Mutations in an antibody Fv against a Sulfuricurvum nucleotidyltransferase family protein

The target is a nucleotidyltransferase family protein from Sulfuricurvum sp.: MVATNDILVKLRELKPLLAERYALTRIGLFGSFARNEASESSDIDVVVEMEGKFRSYLEVQDLLEQSLSHKIDLIRLHDHMRPRFKNRILQEALYV

Starting Fv, numbered sequentially along each chain: VH: EVQLQQSGAELVKPGASVKLSCTASGFDRRNRHMHWVKQRPEQGLEWIGRIALQDGDTKYDPKFQGKATITADTSSNTAYLQLSSLTSEDTAVYYCARNATFDYWGQGTTLTVSS VL: DIVLTQSQKFMSTSVGDRVSVTCKASQNLRDLLAWYQQKPGQSPKALIYSAKSRHSGVPDRFTGSGSGTDFTLTISNVQSEDLAEYFCQQAFNLILTFGGGTKLEIK

Predicted starting complex, target first:
Amino acid sequence: MVATNDILVKLRELKPLLAERYALTRIGLFGSFARNEASESSDIDVVVEMEGKFRSYLEVQDLLEQSLSHKIDLIRLHDHMRPRFKNRILQEALYV
Amino acid sequence: EVQLQQSGAELVKPGASVKLSCTASGFDRRNRHMHWVKQRPEQGLEWIGRIALQDGDTKYDPKFQGKATITADTSSNTAYLQLSSLTSEDTAVYYCARNATFDYWGQGTTLTVSS
Amino acid sequence: DIVLTQSQKFMSTSVGDRVSVTCKASQNLRDLLAWYQQKPGQSPKALIYSAKSRHSGVPDRFTGSGSGTDFTLTISNVQSEDLAEYFCQQAFNLILTFGGGTKLEIK
């Protein structure tokens, strides 16, 4: 099973590429991996801040899955999110 | 444990079409993509394309545009590879593999196109 | 297109040896490269992702290294069951490509 620190290192390494290719500004890990509660069946929950078309988010998800060799649940942080959900992400998130 | 079960060997005539199948055992939300890979003797592995099992979105290597069509039935966790206008160049073993990780592979389906 | 070149198509080694399989990319991949093993008569099996990360269950004698355009899979203390063909694969873009393969023979 992939370790939380290995995920964070990979996200940090990918951030410049994602910024250049997709105009990403922030990327972080949240959810069970960020809480150190993940099992082998757990998805990797990733939060991003980026502007762009819906298709760009799908491509980022695909690239992350290819790079991490694991299923990614990608969430875009934006001002119109439900406040409780947004606050939970911000409290848990480990940004790189 | 996830297993990918592929359809049986096919012997077909040039010019025909064939549809190969790959079924993932059990329900598993980690089954996001199904990929198809071609292997000819002494020619290594060639990625054909993949389908996103949730919404049917496909991507193909340009070399297989017009040759291959990938579809899926999400209710049965089955992906299909249809190959059209078959020639001897299509004789190969075809593998399905799960997700961009390629963490599980099917057993392979041998397709023979006999002139 | 991203081209992956495995310049040695065949390699021969002995049990206990250390062997290295190389892969050169036509462009900078950063570390977005994977390695696969295919034993005779079997389906491919994933070994390495992100150039250096071992998949679960892969023995630690398999080590991935490199970045950019030059990548290496090193097998330390080669075992007889390592008789296989080894492929690199780029994960840099969404259209994937494989290297041509390197067949490892073990005496």

All structures and binding effects below, however plausible, are computed predictions rather than measurements.

Per the model, heavy D57->E probably impairs recognition of the target. In the starting design, which is the first baseline, this CDR-H2 aspartate forms a salt bridge with target R55. Glutamate keeps the charge and adds a methylene, so charge alone appears insufficient here. The mutant has no reliable pose to show why, and it is dropped.

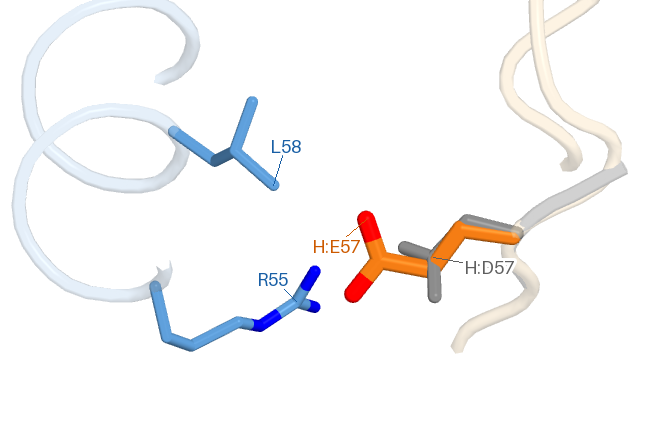
Heavy D57->E overlaid on the baseline pose, with the old side chain gray, the new one orange, and target R55 and L58 blue. Only one of the repeated predictions is pictured each time, with dashes for its possible hydrogen bonds; some don't hold up in repeat predictions, and the text doesn't count them.

For light R30->A + L32->G + Y49->F + L94->K, the prediction is a large impairment. In the baseline, light R30 rests against target L17, light L32 against target L14 and S67, light Y49 against target L68 and S69, and light L94 against target E59. Alanine and glycine plausibly strip packing surface from CDR-L1, but the mutant cannot be placed with confidence and no single mutation can be blamed. The baseline stands.

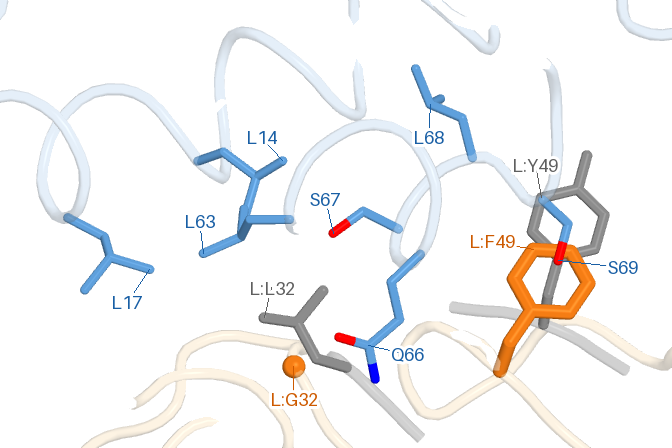
Light Y49->F + L32->G near target L14, L17, S67, L68 and S69.

Heavy R32->F + light R30->M pushes predicted binding downward. Heavy R32, in CDR-H1, hydrogen bonds to target Q61 and pairs with target E65, although it also lies near the like charge of target K71. Phenylalanine can make neither polar interaction, which may cost more than any relief of repulsion returns. The pose is uncertain, as is the part played by the methionine, and neither mutation is kept.

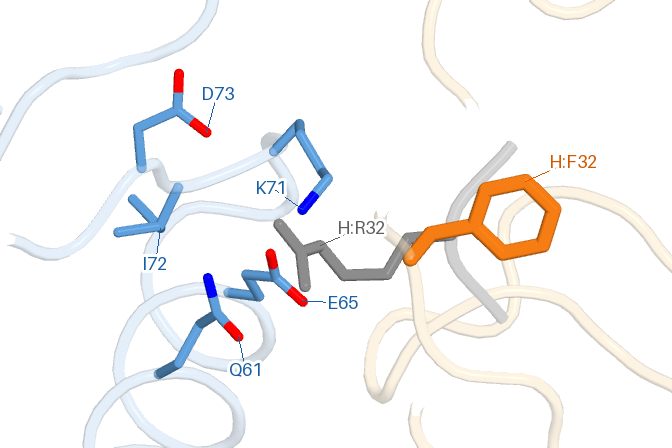
Heavy R32->F with target Q61, E65, K71, I72 and D73.

The computed call for light L32->Q is that binding is sharply down. This CDR-L1 leucine sits against target L14 and S67, and its replacement alone leaves no dependable pose. A reasonable inference is that, on this baseline, a neutral amide fits beside target L14 less well than a branched hydrocarbon and gains nothing in exchange. Leucine stays.

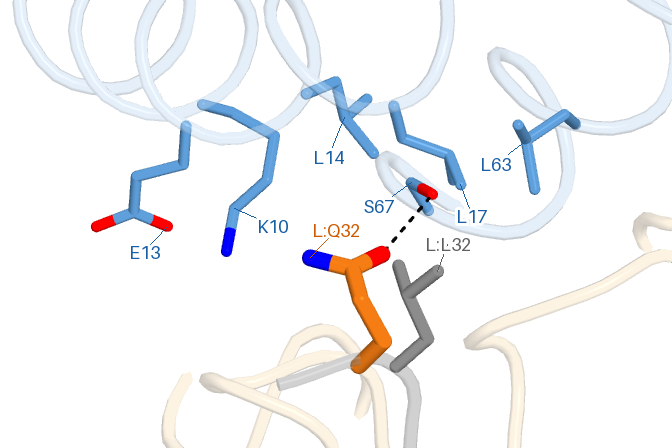
Light L32->Q among target K10, E13, L14, L17, L63 and S67.

According to the model, light L94->Y probably impairs recognition severely. The leucine, in CDR-L3, lies against target E59. A tyrosine ring may be too large or rigid for that space, though the modelled complex is too uncertain to demonstrate a clash. The baseline is unchanged.

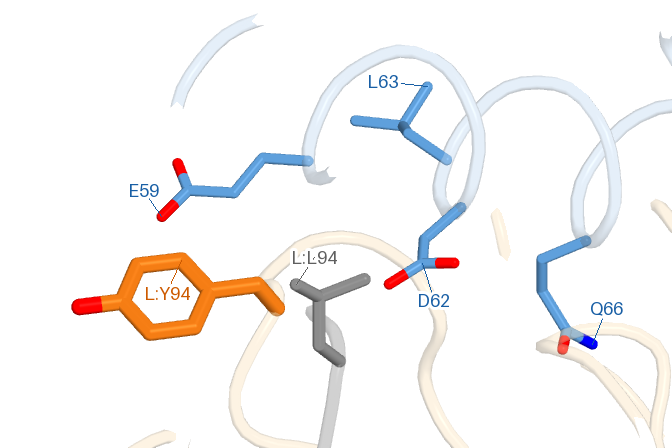
Light L94->Y beside target E59, D62, L63 and Q66.

For heavy D57->Y + light D31->Y + light Y49->P + light L94->S, the expected effect is a large impairment. The mutations remove the aspartates that pair with target R55 and K10, shorten the side chain against target E59, and put proline into the framework next to target L68 and S69. Proline could distort the local backbone, but without a trustworthy pose the causes remain unresolved. The set is discarded.

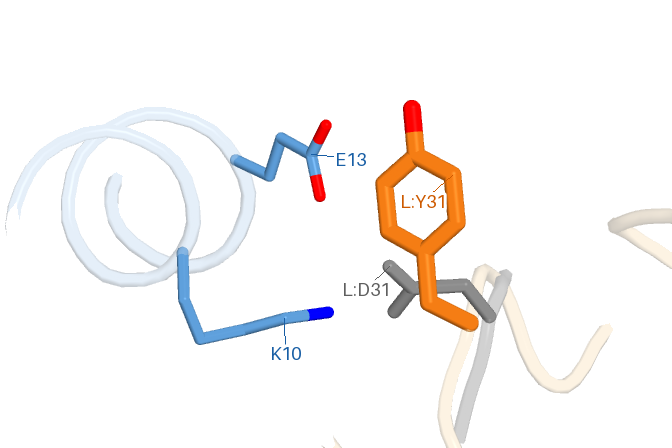
Light D31->Y overlaid on the baseline pose, with target K10 and E13.

Heavy D57->F + heavy T101->L + light D31->N + light Y49->D moves modelled binding downward. The acidic partners of target R55 and K10 are again removed. Heavy T101 in CDR-H3 and light Y49, both in contact with target S69, change character as well, one becoming nonpolar and the other charged. Any of these could matter, since the mutant has no well-defined placement, and the starting design remains the baseline.

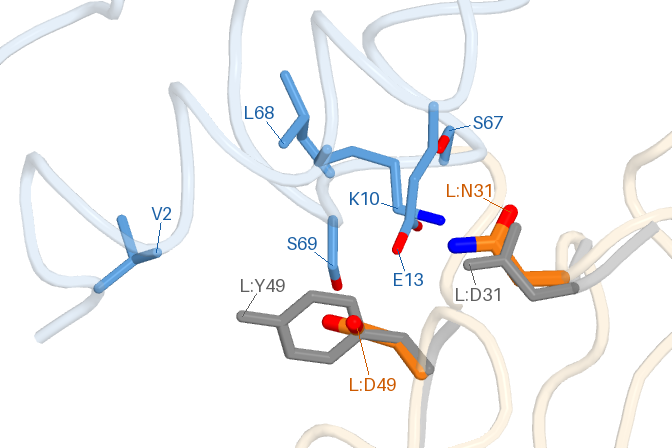
Light Y49->D + D31->N overlaid on the baseline pose, near target K10, E13, S67, L68 and S69.

The model's call for heavy D57->Y alone is that binding is up. The salt bridge to target R55 gives way to packing against the same arginine, whose long side chain and flat guanidinium group suit an aromatic ring. Elsewhere, heavy K59 gains a salt bridge with target E59, heavy T101 meets target Q66, and the backbone of light A91 hydrogen bonds to that glutamine, while light H55 loses its hydrogen bond to target S69. The earlier loss with this same tyrosine therefore seems to depend on the accompanying light chain mutations. This mutant becomes the baseline.

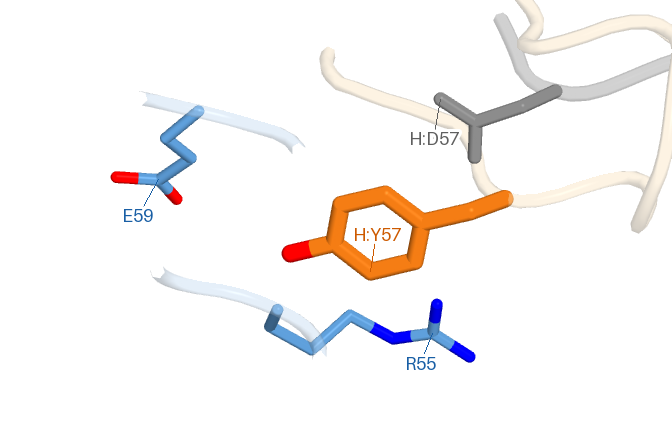
Heavy D57->Y with target R55 and E59.

Per the model, heavy N31->S + H33->R probably enhances recognition greatly. In CDR-H1, heavy N31 only grazes target K71, and serine makes no steady contact. Heavy H33 hydrogen bonds to target D62, whereas arginine forms a salt bridge with it and also hydrogen bonds to target Q61 and the backbone of target L58. A long, positive hydrogen bond donor suits this acidic helix, making arginine the likelier contributor, although it is not tested alone.

CDR-H2 also gains packing, with heavy A52 and Y57 against target L58 and heavy D55 against target F54. In exchange, light L32 leaves target L14, light L94 leaves target D62, and light A91 loses its bond to target Q66. Both mutations are carried forward.

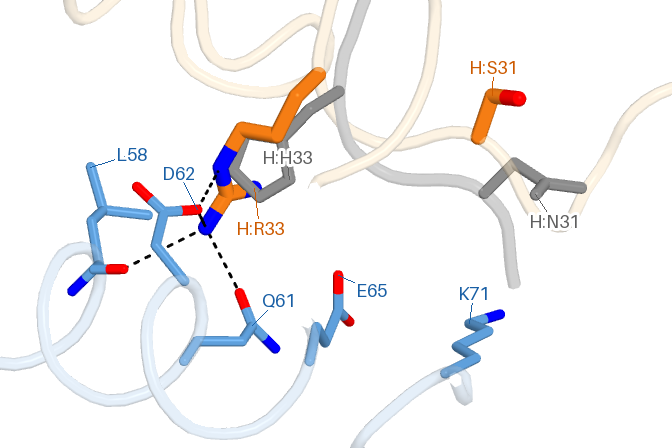
Heavy N31->S + H33->R with target L58, Q61, D62, E65 and K71.

For heavy R29->K + light R30->I, the prediction is an improvement. Heavy R29 has no steady contact, and lysine only brushes target K71. Light position 30 skims target E13 and L17 both before and after mutation. The clear addition lies elsewhere, in a hydrogen bond from the backbone of heavy T58 to target R55, so the local contacts explain little of the gain. The pair joins the baseline.

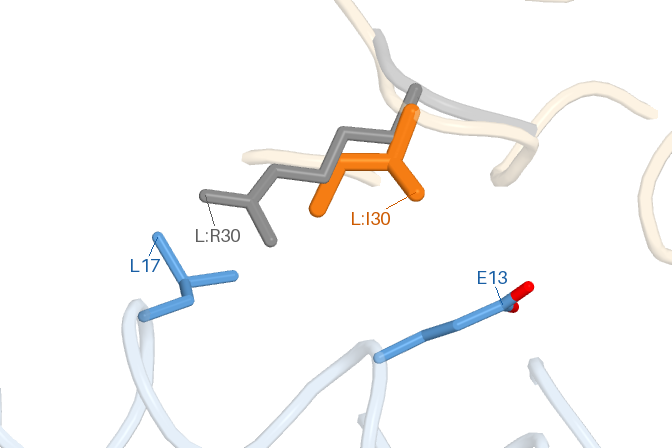
Light R30->I beside target E13 and L17.

Heavy D55->G + light L32->K + light Y49->I + light S50->R leaves predicted binding essentially where it is. Light K32 keeps the contact with target S67 and pairs with target E13, at the price of approaching target K10. Light R50 trades the serine's bond to the backbone of target S67 for bonds to target S69 and the backbone of target L68. Meanwhile, heavy G55 gives up target F54, light I49 retains little of the tyrosine's packing, heavy K59 loses its salt bridge, and heavy T101 loses its hydrogen bond to target S69. Gains and losses plausibly cancel, and the baseline is retained.

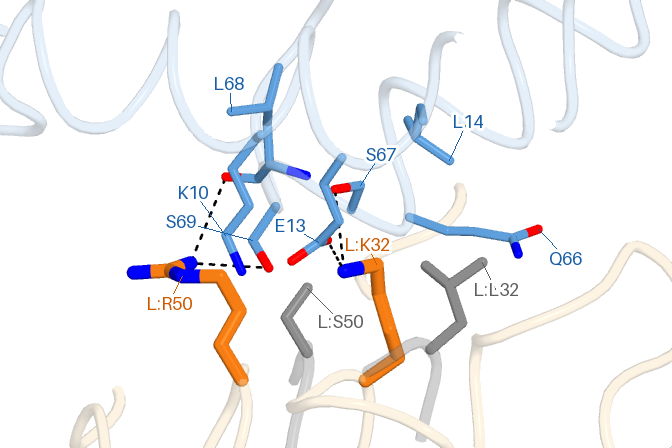
Light S50->R + L32->K near target K10, E13, S67, L68 and S69.

The computed call for heavy K29->P + heavy Y57->A + light L32->I + light F92->M is that binding is down. Heavy Y57 covers target F54, R55 and L58, whereas alanine scarcely reaches the leucine, and the bond from heavy T58 to target R55 disappears. Light I32 exchanges packing on target S67 for marginal contact with target L14 and L63. Light M92 preserves the contacts with target L17 and R21, and heavy P29 adds a backbone bond to target K71. Loss of the tyrosine ring is a likely but unisolated cause. None of these is kept.

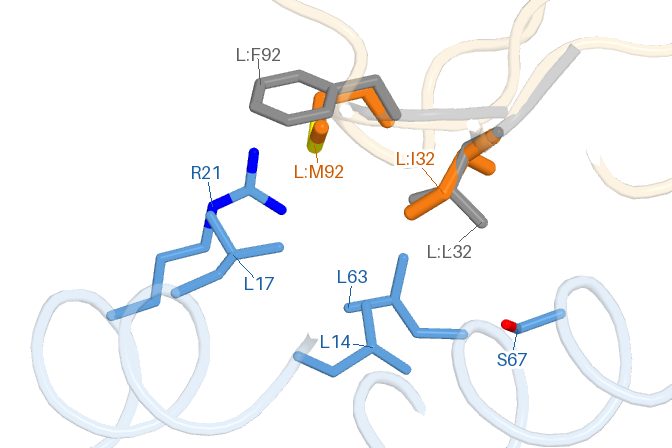
Light F92->M + L32->I with target L14, L17, R21, L63 and S67.

In the model, heavy R33->E + light Y49->Q + light S50->Y + light H55->Y probably impairs recognition severely. Glutamate reverses the charge that pairs with target D62, so repulsion is a natural suspect. However, the light chain mutations also reshape the surface facing target S67, L68 and S69, and no credible pose separates the effects. The baseline holds.

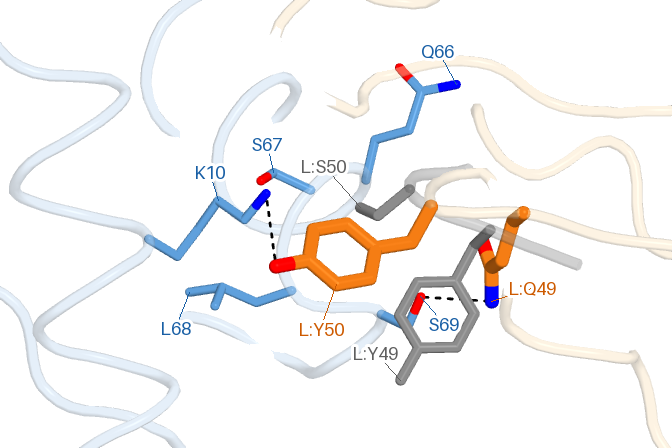
Light S50->Y + Y49->Q with target K10, Q66, S67, L68 and S69.

For light S50->L, the expected effect is a large impairment. This CDR-L2 serine hydrogen bonds to the backbone of target S67, which a leucine side chain cannot do, and the mutant's placement is uncertain. Because the larger arginine is accommodated in an earlier combination, where it makes hydrogen bonds of its own, lost polarity is a better inference than size alone. Serine is retained.

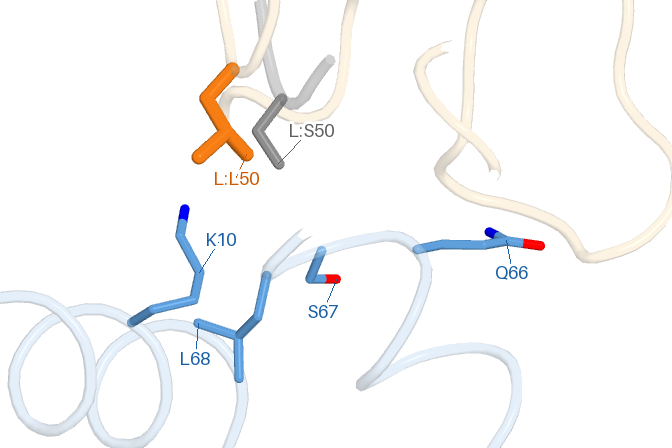
Light S50->L beside target K10, Q66, S67 and L68.

Light F92->V + L96->R pushes modelled binding in neither direction. In CDR-L3, valine loses the ring's packing against target L17 but keeps the backbone hydrogen bond to target R21. Arginine, like the leucine it replaces, makes only glancing contact with target Q66. The ring may therefore be dispensable, unless the two mutations offset each other. The baseline does not change.

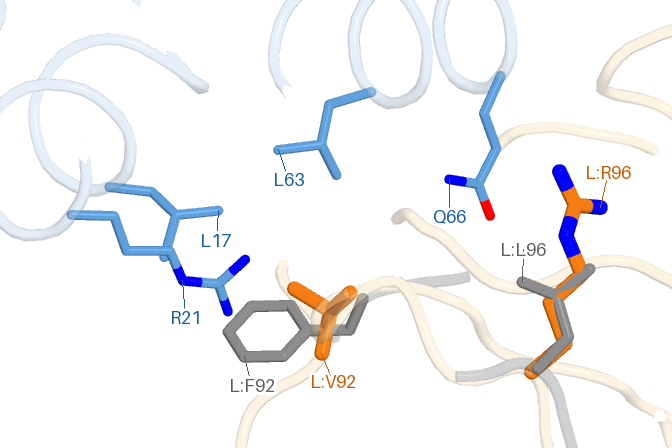
Light F92->V + L96->R with target L17, R21, L63 and Q66.

The model's call for heavy R33->S + heavy T101->A + light H55->Y + light F92->P is that binding is far down. Serine lacks the reach and charge with which heavy R33 engages target L58, Q61 and D62. Alanine lacks the hydroxyl of heavy T101, a residue that hydrogen bonds to target S69, and proline may disturb the backbone that bonds to target R21. Light H55 has little contact to lose. With no reliable pose, these remain candidate explanations, and the mutant is dropped.

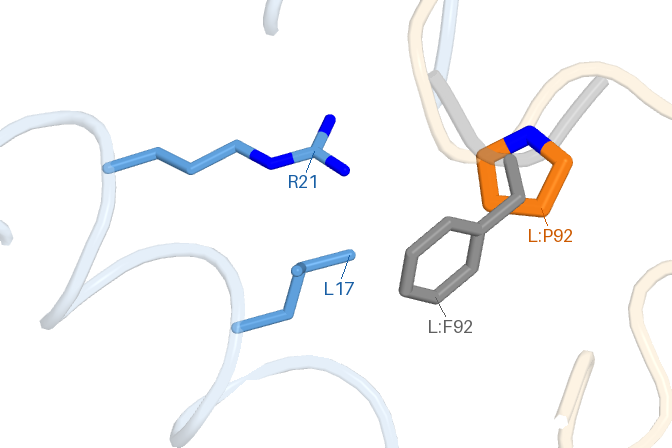
Light F92->P beside target L17 and R21.

Per the model, heavy Q54->E + heavy D55->Y + light A91->G + light L96->R probably enhances recognition. Heavy Y55 lies against both target F54 and L58, where aspartate reaches only the former, and a ring plausibly suits this nonpolar patch better than a carboxylate. Heavy position 54 has no steady contact in either form. At target Q66, light G91 replaces the alanine's packing with a backbone hydrogen bond, and light R96 now packs against the glutamine. Light Y49 gains contact with target S67, while heavy T58 loses its bond to target R55. Credit cannot be assigned individually, and all four mutations are kept.

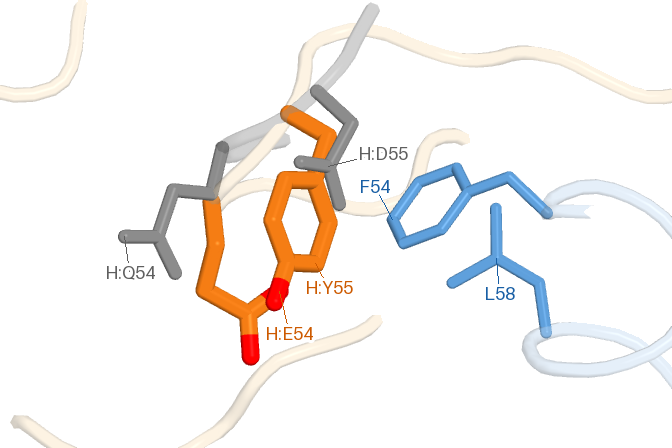
Heavy D55->Y + Q54->E with target F54 and L58.

This mutant is the best design overall, with a confidently modelled interface and predicted binding far better than at the start. It carries heavy R29->K + N31->S + H33->R + Q54->E + D55->Y + D57->Y and light R30->I + A91->G + L96->R.

Final Fv: VH: EVQLQQSGAELVKPGASVKLSCTASGFDKRSRRMHWVKQRPEQGLEWIGRIALEYGYTKYDPKFQGKATITADTSSNTAYLQLSSLTSEDTAVYYCARNATFDYWGQGTTLTVSS VL: DIVLTQSQKFMSTSVGDRVSVTCKASQNLIDLLAWYQQKPGQSPKALIYSAKSRHSGVPDRFTGSGSGTDFTLTISNVQSEDLAEYFCQQGFNLIRTFGGGTKLEIK

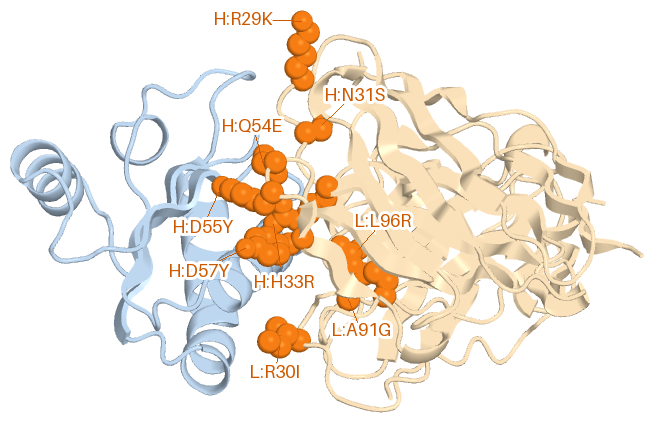
The whole final complex, with the target pale blue, the binder pale orange, and side chains that differ from the start as orange spheres.

The predictions favor a binder that lines the target's acidic helix with long, positive side chains: heavy R33 and R50 at target D62, heavy R32 at target E65, and heavy K59 at target E59. Beside these, they favor tyrosines at heavy 55 and 57 over target F54 and L58, with the benefit isolated only for heavy 57. Further salt bridges join heavy R30 to target D43 and light D31 to target K10.

From target Q66 to S69, the favored arrangement combines hydrogen bonds from light S50, heavy T101 and the backbone of light G91 with packing by light L32, Y49 and R96. Nonpolar light I30 and F92 cover target L17, although the backbone bond from light 92 to target R21 may matter more than its ring, and light L94 fits against target E59 and L63. The predictions specifically disfavor glutamate at heavy 57, glutamine at light 32, leucine at light 50 and tyrosine at light 94. On the weaker evidence of combined mutations, they also argue against removing heavy R32 or R33, truncating heavy Y57, and placing proline at light 49 or 92.